Biochemist: A phenylalanine sits right beside a glutamate at this site on acyl-homoserine-lactone synthase from Paracoccaceae, an enzyme that makes quorum-sensing signals.

The target sequence is: MIRYVYAHELDKHPRLVDEMFKDRARQFRDRMKWDVHVDENGWERDQYDPLGPLYIIYEREDGSHGGSGRLMPTTGRTMIGEHFSHLTDGVVISSPTIWEITRFCVSPSVRSAREAMHITTSLLLAGIDAGLRFGVEFYVAVFDEPMLRVYRSLDFAPDVMGAAGEGRKRICAGIWPCTEEVRDKMARRVAEHEQIAAAARELEFAIAA

The starting minibinder, 72 residues long, is: MFKQRIHETESGKKILFILMTLDGSDDFDPENIRVLALNTDGVDPGVYTVRREGDYVVVTDKNGKEYRVPIR

Computed backbone of the complex, before any changes:
């Protein structure tokens, strides 16, 4: 189930919030080796979390955190503008109709690749739905280049505005349209991956990735 | 559909143009597109005219400066 949680309402979801910030630490510090801050409770947060973002959170059937993303308007401070402006050739992206998505994360506790894809597509659809509700025309994000293959497989590839780095460390800045057509395509992907994940669980066959 | 291009001005400043079709199609005729311009630094972005020249849309600002955005 997808939950939309404003920053000022995080205390209404204590388990999901605790697990989300811990899963961010597992993903971005432990796995990705990013230079991020993790507090005494094991929570990863940055300078953007206090600025009132909108969180999209996938809650699993047992009430655990399955994955999440963080949405911010580009009219305020953004990660791309403050740390990655070289990926947009020095262009400042600031528009009431453009949002930035950051901290996109599937929980490391999700062991099935098929379930991870269902969670991924559900979070992407939730981002598109939020954008359409708020009059967003485009999303921007910085991502690792290998993610282009995942986006292409979903018929959800961005237009790449710029890239930097070499080999395995290459990163991209992308822009995605936020439209009803894109929403409808992603809704079909969500349904497909839901069926795949459900069928794999029912058969109890462990499929090594 | 959309297309985008960063243009450098004579002063070295960069402007990003985004062209969007109104109906989601690949028809970039001037009547079927709108323009979003970013990084204009206080220039009113709401006054752009457009025309099509083959594989380009030409965006013209309020001062008559032209910017070519490829649509292929």
């Amino acid at each position: 189930m997808i939950r939309y949680v404003y920053a000022h309402e995080l205390d209404k979801h204590p388990r999901l919030v605790d697990e989300m910030f811990k899963d961010r630490a597992r993903q971005f510090r432990d796995r990705m080796k990013w230079d991020v801050h993790v507090d005494e409770n094991g929570w990863e947060r940055d300078q953007y979390d206090p600025l009132g973002p909108l969180y999209i959170i996938y809650e699993r059937e047992d009430g655990s955190h399955g994955g999440s993303g963080r949405l911010m308007p580009t009219t305020g401070r953004t990660m791309i503008g403050e740390h990655f402006s070289h990926l947009t050739d020095g262009v400042v992206i600031s528009s009431p109709t453009i949002w930035e998505i950051t901290r996109f994360c599937v929980s490391p506790s999700v062991r099935s690749a098929r379930e991870a894809m269902h969670i991924t597509t559900s979070l992407l659809l939730a981002g598109i739905d939020a954008g359409l509700r708020f009059g967003v025309e485009f999303y921007v994000a910085v991502f690792d280049e290998p993610m282009l293959r995942v986006y292409r497989s979903l018929d959800f590839a961005p237009d790449v505005m710029g890239a930097a780095g070499e080999g395995r460390k290459r990163i991209c800045a992308g822009i995605w349209p936020c439209t009803e057509e894109v929403r409808d395509k992603m809704a079909r992907r969500v349904a497909e991956h839901e069926q795949i994940a459900a069928a794999a669980r029912e058969l109890e066959f462990a499929i090594a990735a | 559909m959309f297309k985008q291009r960063i243009h450098e001005t004579e002063s070295g400043k960069k402007i990003l143009f985004i062209l969007m079709t109104l109906d989601g199609s690949d028809d970039f005729d001037p009547e079927n597109i709108r323009v979003l311009a970013l990084n204009t630094d206080g220039v009113d972005p709401g006054v752009y005219t457009v025309r099509r020249e083959g594989d380009y849309v030409v965006v013209t600002d309020k001062n008559g400066k032209e910017y070519r955005v490829p649509i292929r």

How do they meet?

Structural biologist: The structures and binding changes here are all computational predictions, not experimental observations. That phenylalanine, target Phe138, lies among strands that also carry Asp159, Met161, Ile175 and Pro177. The glutamate is Glu137, and a target loop runs from Asp89 through Val91 to Ser95. The binder meets these regions with three strands and a loop. Each trial makes a substitution in the best design so far, which we call the reference.

Biochemist: What does Phe2Trp do, on the binder's first strand?

Structural biologist: It is predicted to bind far worse. Phe2 rests against target Phe138, Asp159, Ile175 and Pro177, whereas the tryptophan variant cannot be placed reliably. The larger ring may not fit there.

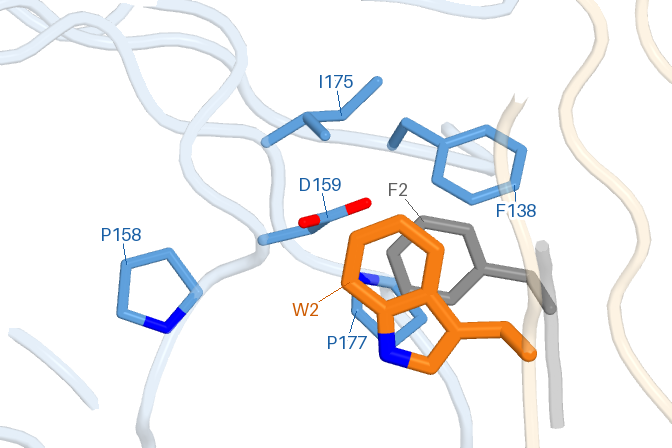
Phe2Trp near target Phe138, Asp159, Ile175 and Pro177, with the old side chain gray, the new one orange and target residues blue. Here and below, any dashes link polar atoms that lie close in one sampled model; only those that persist from model to model count as bonds in the text.

Biochemist: And Arg34Pro, on the third strand?

Structural biologist: Predicted binding is far worse. Arg34 forms a salt bridge with target Glu137, and with proline no dependable complex emerges. Proline removes the charge and a backbone hydrogen-bond donor, so it may also distort the strand.

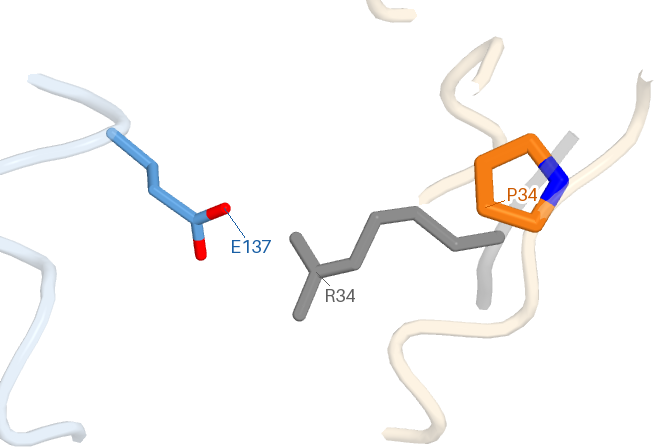
Arg34Pro beside target Glu137, with the variant laid onto the earlier design's pose.

Biochemist: Back on the first strand, what about Phe2Arg?

Structural biologist: That is also predicted to bind far worse. The ring that lies against target Phe138, Ile175 and Pro177 is gone, and the binder's placement becomes uncertain. Taken with tryptophan, this suggests that the patch needs something both nonpolar and of suitable size.

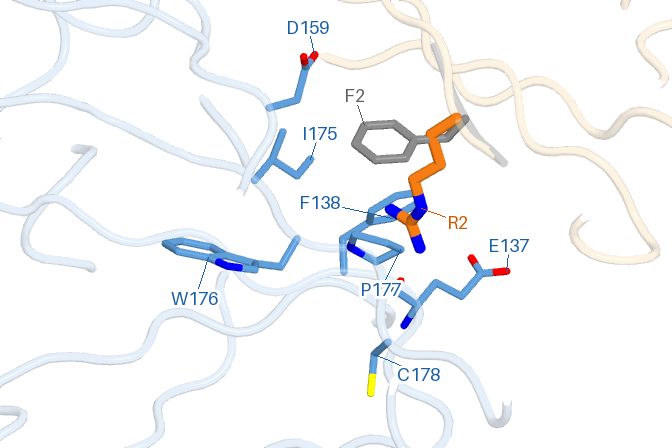
Phe2Arg laid onto the earlier design's pose, near target Phe138, Asp159, Ile175 and Pro177.

Biochemist: How does Met20Arg fare, on the second strand?

Structural biologist: It is predicted to bind better and becomes the reference. Methionine touches target Glu137 and Phe138; arginine keeps the Phe138 contact and forms a salt bridge with Glu137. Its long carbon stem and positive tip plausibly suit a ring next to an acid. Elsewhere, binder Ile18, Arg34 and Leu36 gain packing against target Ile175, Glu137 and Phe138 respectively, while binder Ile6 and Asn39 lose theirs against target Val91.

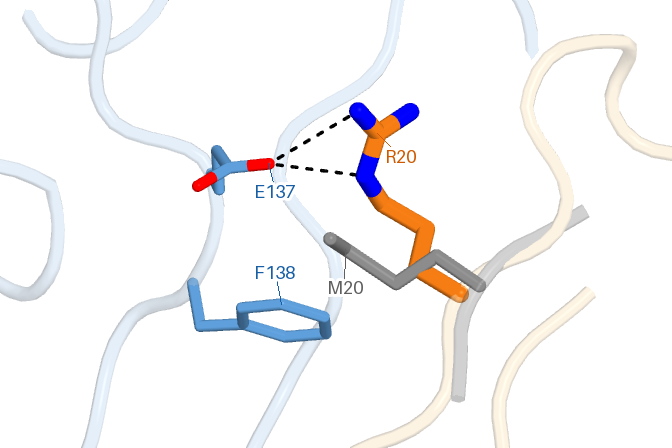
Met20Arg with target Glu137 and Phe138.

Biochemist: With Arg20 in place, what comes of Leu36Lys, on the third strand?

Structural biologist: The variant is predicted to bind worse. Leucine lies against target Phe138, while lysine hydrogen-bonds to target Ser95 and Thr97 and pairs with Glu137. Binder Ile6 regains target Val91, but binder Ile18, Arg20 and Arg34 each lose some packing. The new polar bonds apparently do not repay the lost nonpolar contact.

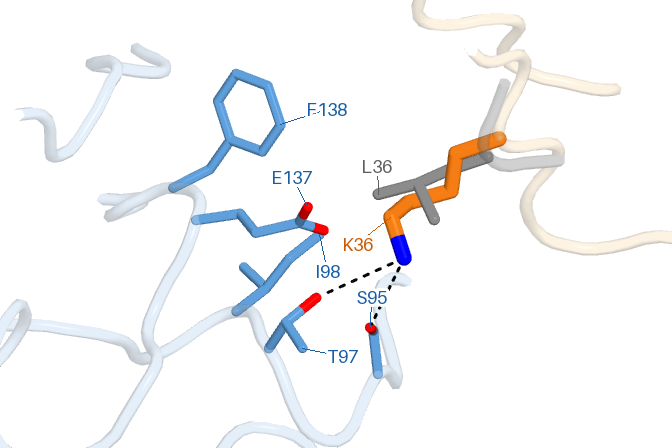
Leu36Lys among target Ser95, Thr97, Ile98, Glu137 and Phe138.

Biochemist: What about Ile18Trp, on the second strand?

Structural biologist: Modelled binding gets worse. Tryptophan keeps isoleucine's contacts with target Phe138 and Ile175 and adds packing and a hydrogen bond with Asp159. However, the binder shifts. Its Gln4, Lys14 and Arg20 find new polar partners, but its Phe2 comes away from target Phe138, Ile175 and Pro177. The bulky ring seems to displace a valuable neighbor.

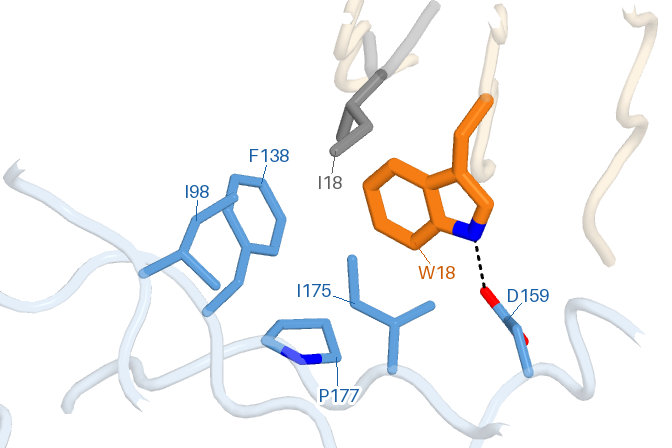
Ile18Trp with target Phe138, Asp159, Ile175 and Pro177.

Biochemist: And Leu16Gln, along the same strand?

Structural biologist: It is predicted to bind far worse. Leu16 sits against target Val91, and the glutamine variant has no trustworthy placement. A polar amide is probably a poor partner for valine's methyl groups.

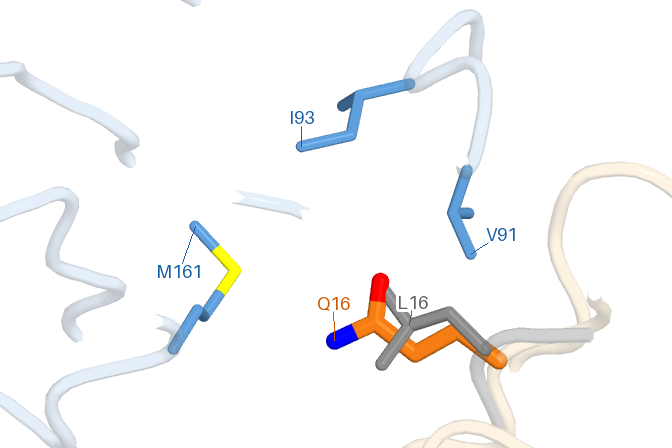
Leu16Gln near target Val91, Ile93 and Met161.

Biochemist: What happens with Leu38Asp, on the third strand?

Structural biologist: The prediction is worse binding. Leucine packs against target Ile93, while aspartate only grazes the loop from Val91 to Ser94. Several other contacts rearrange, and the reference's backbone hydrogen bond between binder Asn39 and target Val92 disappears. A short, charged side chain likely cannot hold this largely nonpolar stretch.

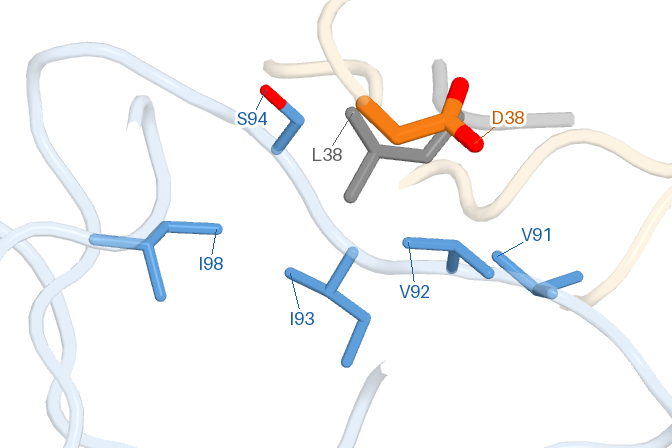
Leu38Asp beside target Val91, Val92, Ile93 and Ser94.

Biochemist: How about Arg34Asn, also on that strand?

Structural biologist: This one is predicted to bind worse. Arginine both lies against target Glu137 and pairs with its charge; the shorter, neutral asparagine hardly reaches it. Binder Ile18 also loses target Ile175, and binder Asn39 loses its backbone bond. Together with proline, this suggests that Arg34's reach and charge matter, even with Arg20 present.

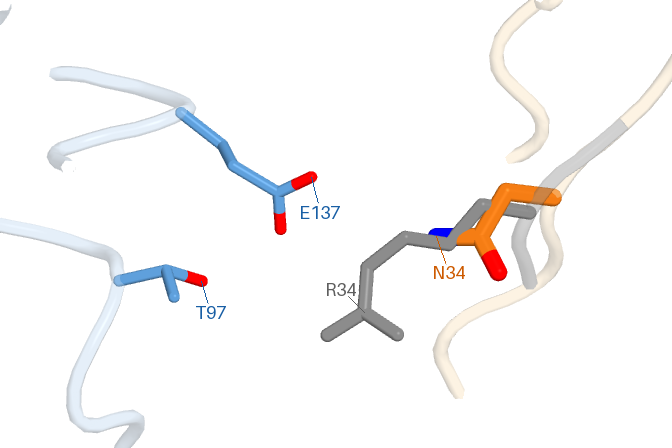
Arg34Asn with target Thr97 and Glu137.

Biochemist: What does Leu16Ile give, on the second strand?

Structural biologist: Far worse predicted binding. Where leucine meets target Val91, isoleucine leaves no reliable complex to inspect. The two are isomers, so being nonpolar is evidently not enough. Isoleucine branches closer to the backbone, and with glutamine also faring badly, I infer that both shape and chemistry count here.

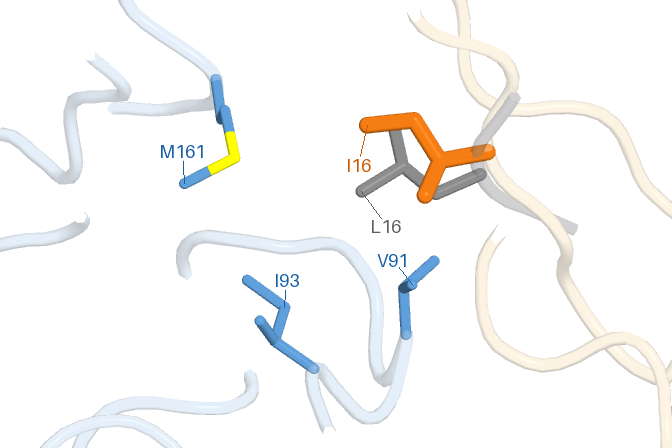
Leu16Ile near target Val91, Ile93 and Met161.

Biochemist: And Ile6Val, on the first strand?

Structural biologist: It is predicted to bind worse. In the reference, Ile6 leans on target Asp89, which valine only brushes. Being one carbon smaller seems to leave it short of the surface.

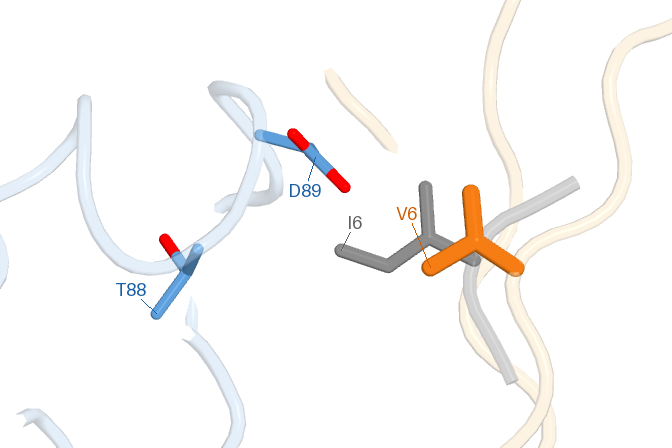
Ile6Val beside target Thr88 and Asp89.

Biochemist: What about Gln4Val, two residues away?

Structural biologist: Binding is predicted to be far worse. Gln4 hydrogen-bonds to target Asp159 and the backbone of Val160, and lies against Asp159 and Met161. Valine touches target Asp159 and Ile175, but its side chain cannot form hydrogen bonds. Losing the amide and its reach probably explains the drop.

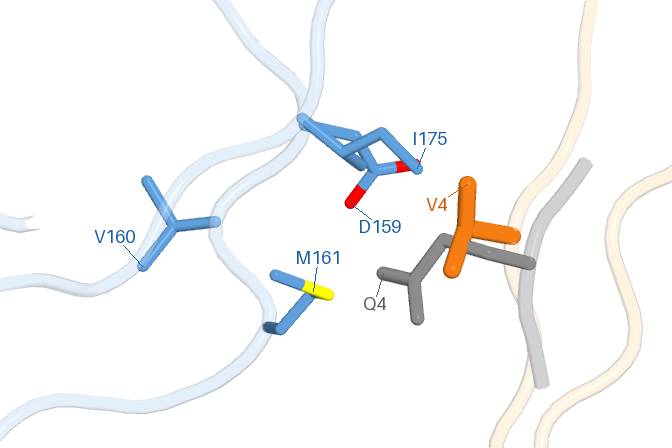
Gln4Val with target Asp159, Val160, Met161 and Ile175.

Biochemist: Staying on that strand, how does Ile6Ser compare with the reference?

Structural biologist: It is predicted to bind far worse. Like valine, serine scarcely meets target Asp89, where isoleucine packs. The contacts do not explain why serine costs more, though it has less nonpolar surface and generally favors strands less.

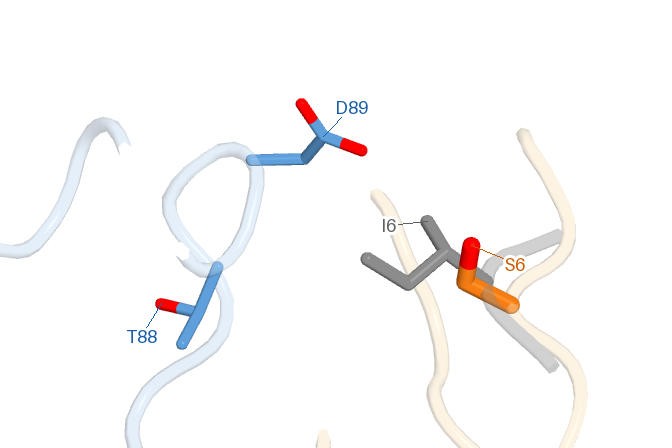
Ile6Ser beside target Thr88 and Asp89.

Biochemist: And Lys14His, on the second strand?

Structural biologist: That is predicted to bind better, so the reference now carries His14 along with Arg20. Lysine forms a salt bridge with target Asp89; histidine instead rests against that residue and hydrogen-bonds to its backbone. Binder Thr40 loses contact with target Val91. A compact ring bonded to the backbone may be worth more here than a charge pair on a flexible chain.

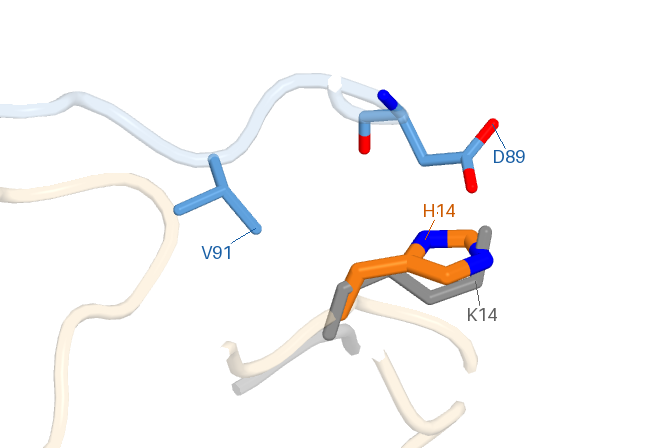
Lys14His with target Asp89 and Val91.

Biochemist: What does Asn39Tyr do, in the loop after the third strand?

Structural biologist: Modelled binding is worse. Both residues make the same backbone-to-backbone hydrogen bond with target Val92, so the local contact offers no explanation. Binder Leu36 loses the packing it has against target Ile98 in the reference, which hints at an indirect effect.

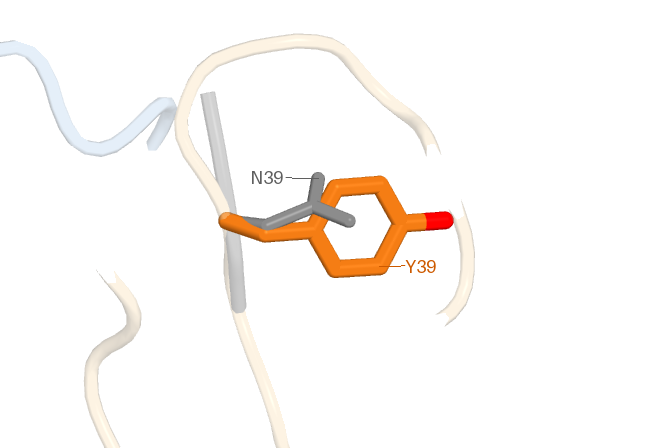
A close-up of Asn39Tyr in the binder.

Biochemist: How about Gly42Ala, further along the loop?

Structural biologist: It is predicted to bind worse. Glycine just skims target Val92 and Ser94, and alanine makes no consistent contact. Binder Leu16 gains target Ile93, but binder Asn39 loses its backbone bond to target Val92. Glycine may allow a loop shape that supports that bond.

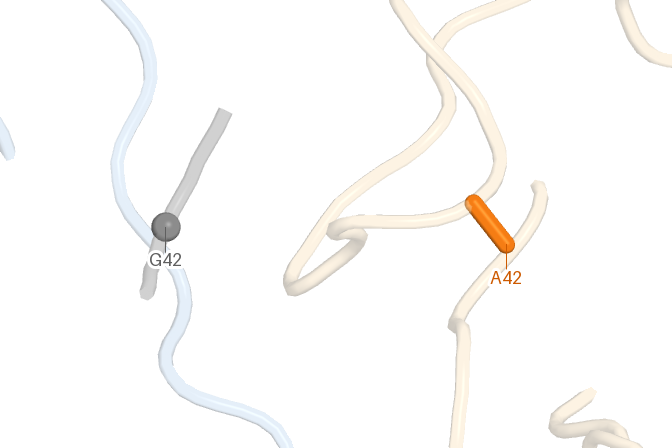
Gly42Ala, with the old binder laid onto the new pose.

Biochemist: And Asn39Trp, in the same loop?

Structural biologist: The variant is predicted to bind far worse. As with tyrosine, the backbone bond to target Val92 survives while binder Leu36 loses target Ile98. A bulky ring may disturb how the loop and strand sit, but the contacts do not account for the larger penalty.

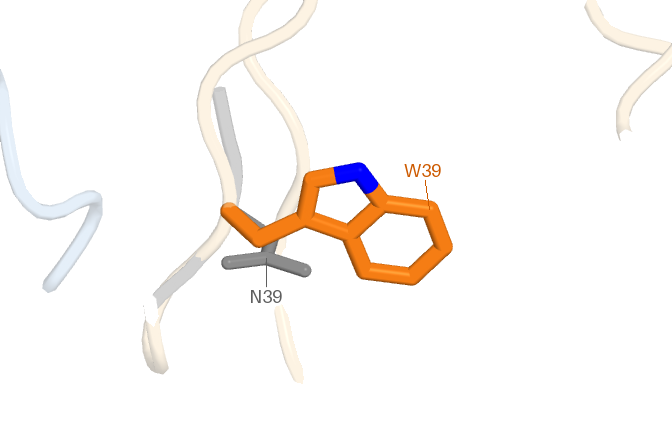
A close-up of Asn39Trp in the binder.

Biochemist: Which design comes out best overall?

Structural biologist: The one combining Met20Arg and Lys14His. It is predicted to bind far better than the start, and its interface is modelled with confidence.

Its sequence is: MFKQRIHETESGKHILFILRTLDGSDDFDPENIRVLALNTDGVDPGVYTVRREGDYVVVTDKNGKEYRVPIR

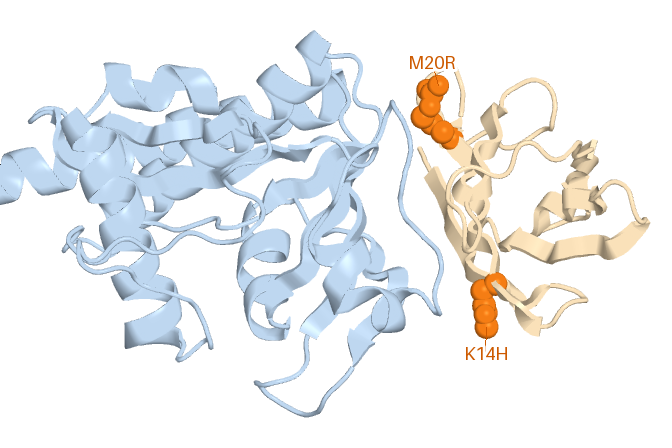
The whole final complex, with the target pale blue, the binder pale orange and the side chains from Lys14His and Met20Arg as orange spheres.

Biochemist: So what does this target want from a binder?

Structural biologist: The predictions favor closely fitted nonpolar side chains in two regions. Binder Phe2 and Ile18 cover the patch around target Phe138 and Ile175, while binder Leu16, Leu38 and Leu36 meet target Val91, Ile93 and Ile98 respectively. Binder Ile6 supplies nonpolar bulk near target Thr88 and Asp89.

Around that packing, they favor a different partner for each target acid. Glu137 takes the long, positive side chains of binder Arg20 and Arg34, and Asp89 takes binder His14, with its bond to the target backbone. Target Asp159 takes binder Gln4, although the final model shows packing there without the earlier hydrogen bonds. In the binder loop, Asn39 and Gly42 are preferred, with Asn39 bonded backbone to backbone with target Val92.

The predictions disfavor larger rings at binder positions 2 and 18, aromatics at 39, shorter side chains at 4, 6 and 34, and polar or charged replacements at 2, 16, 36 and 38. Even an isomer of Leu16 is costly in the model, and extra hydrogen bonds are not favored when they come at the expense of existing packing.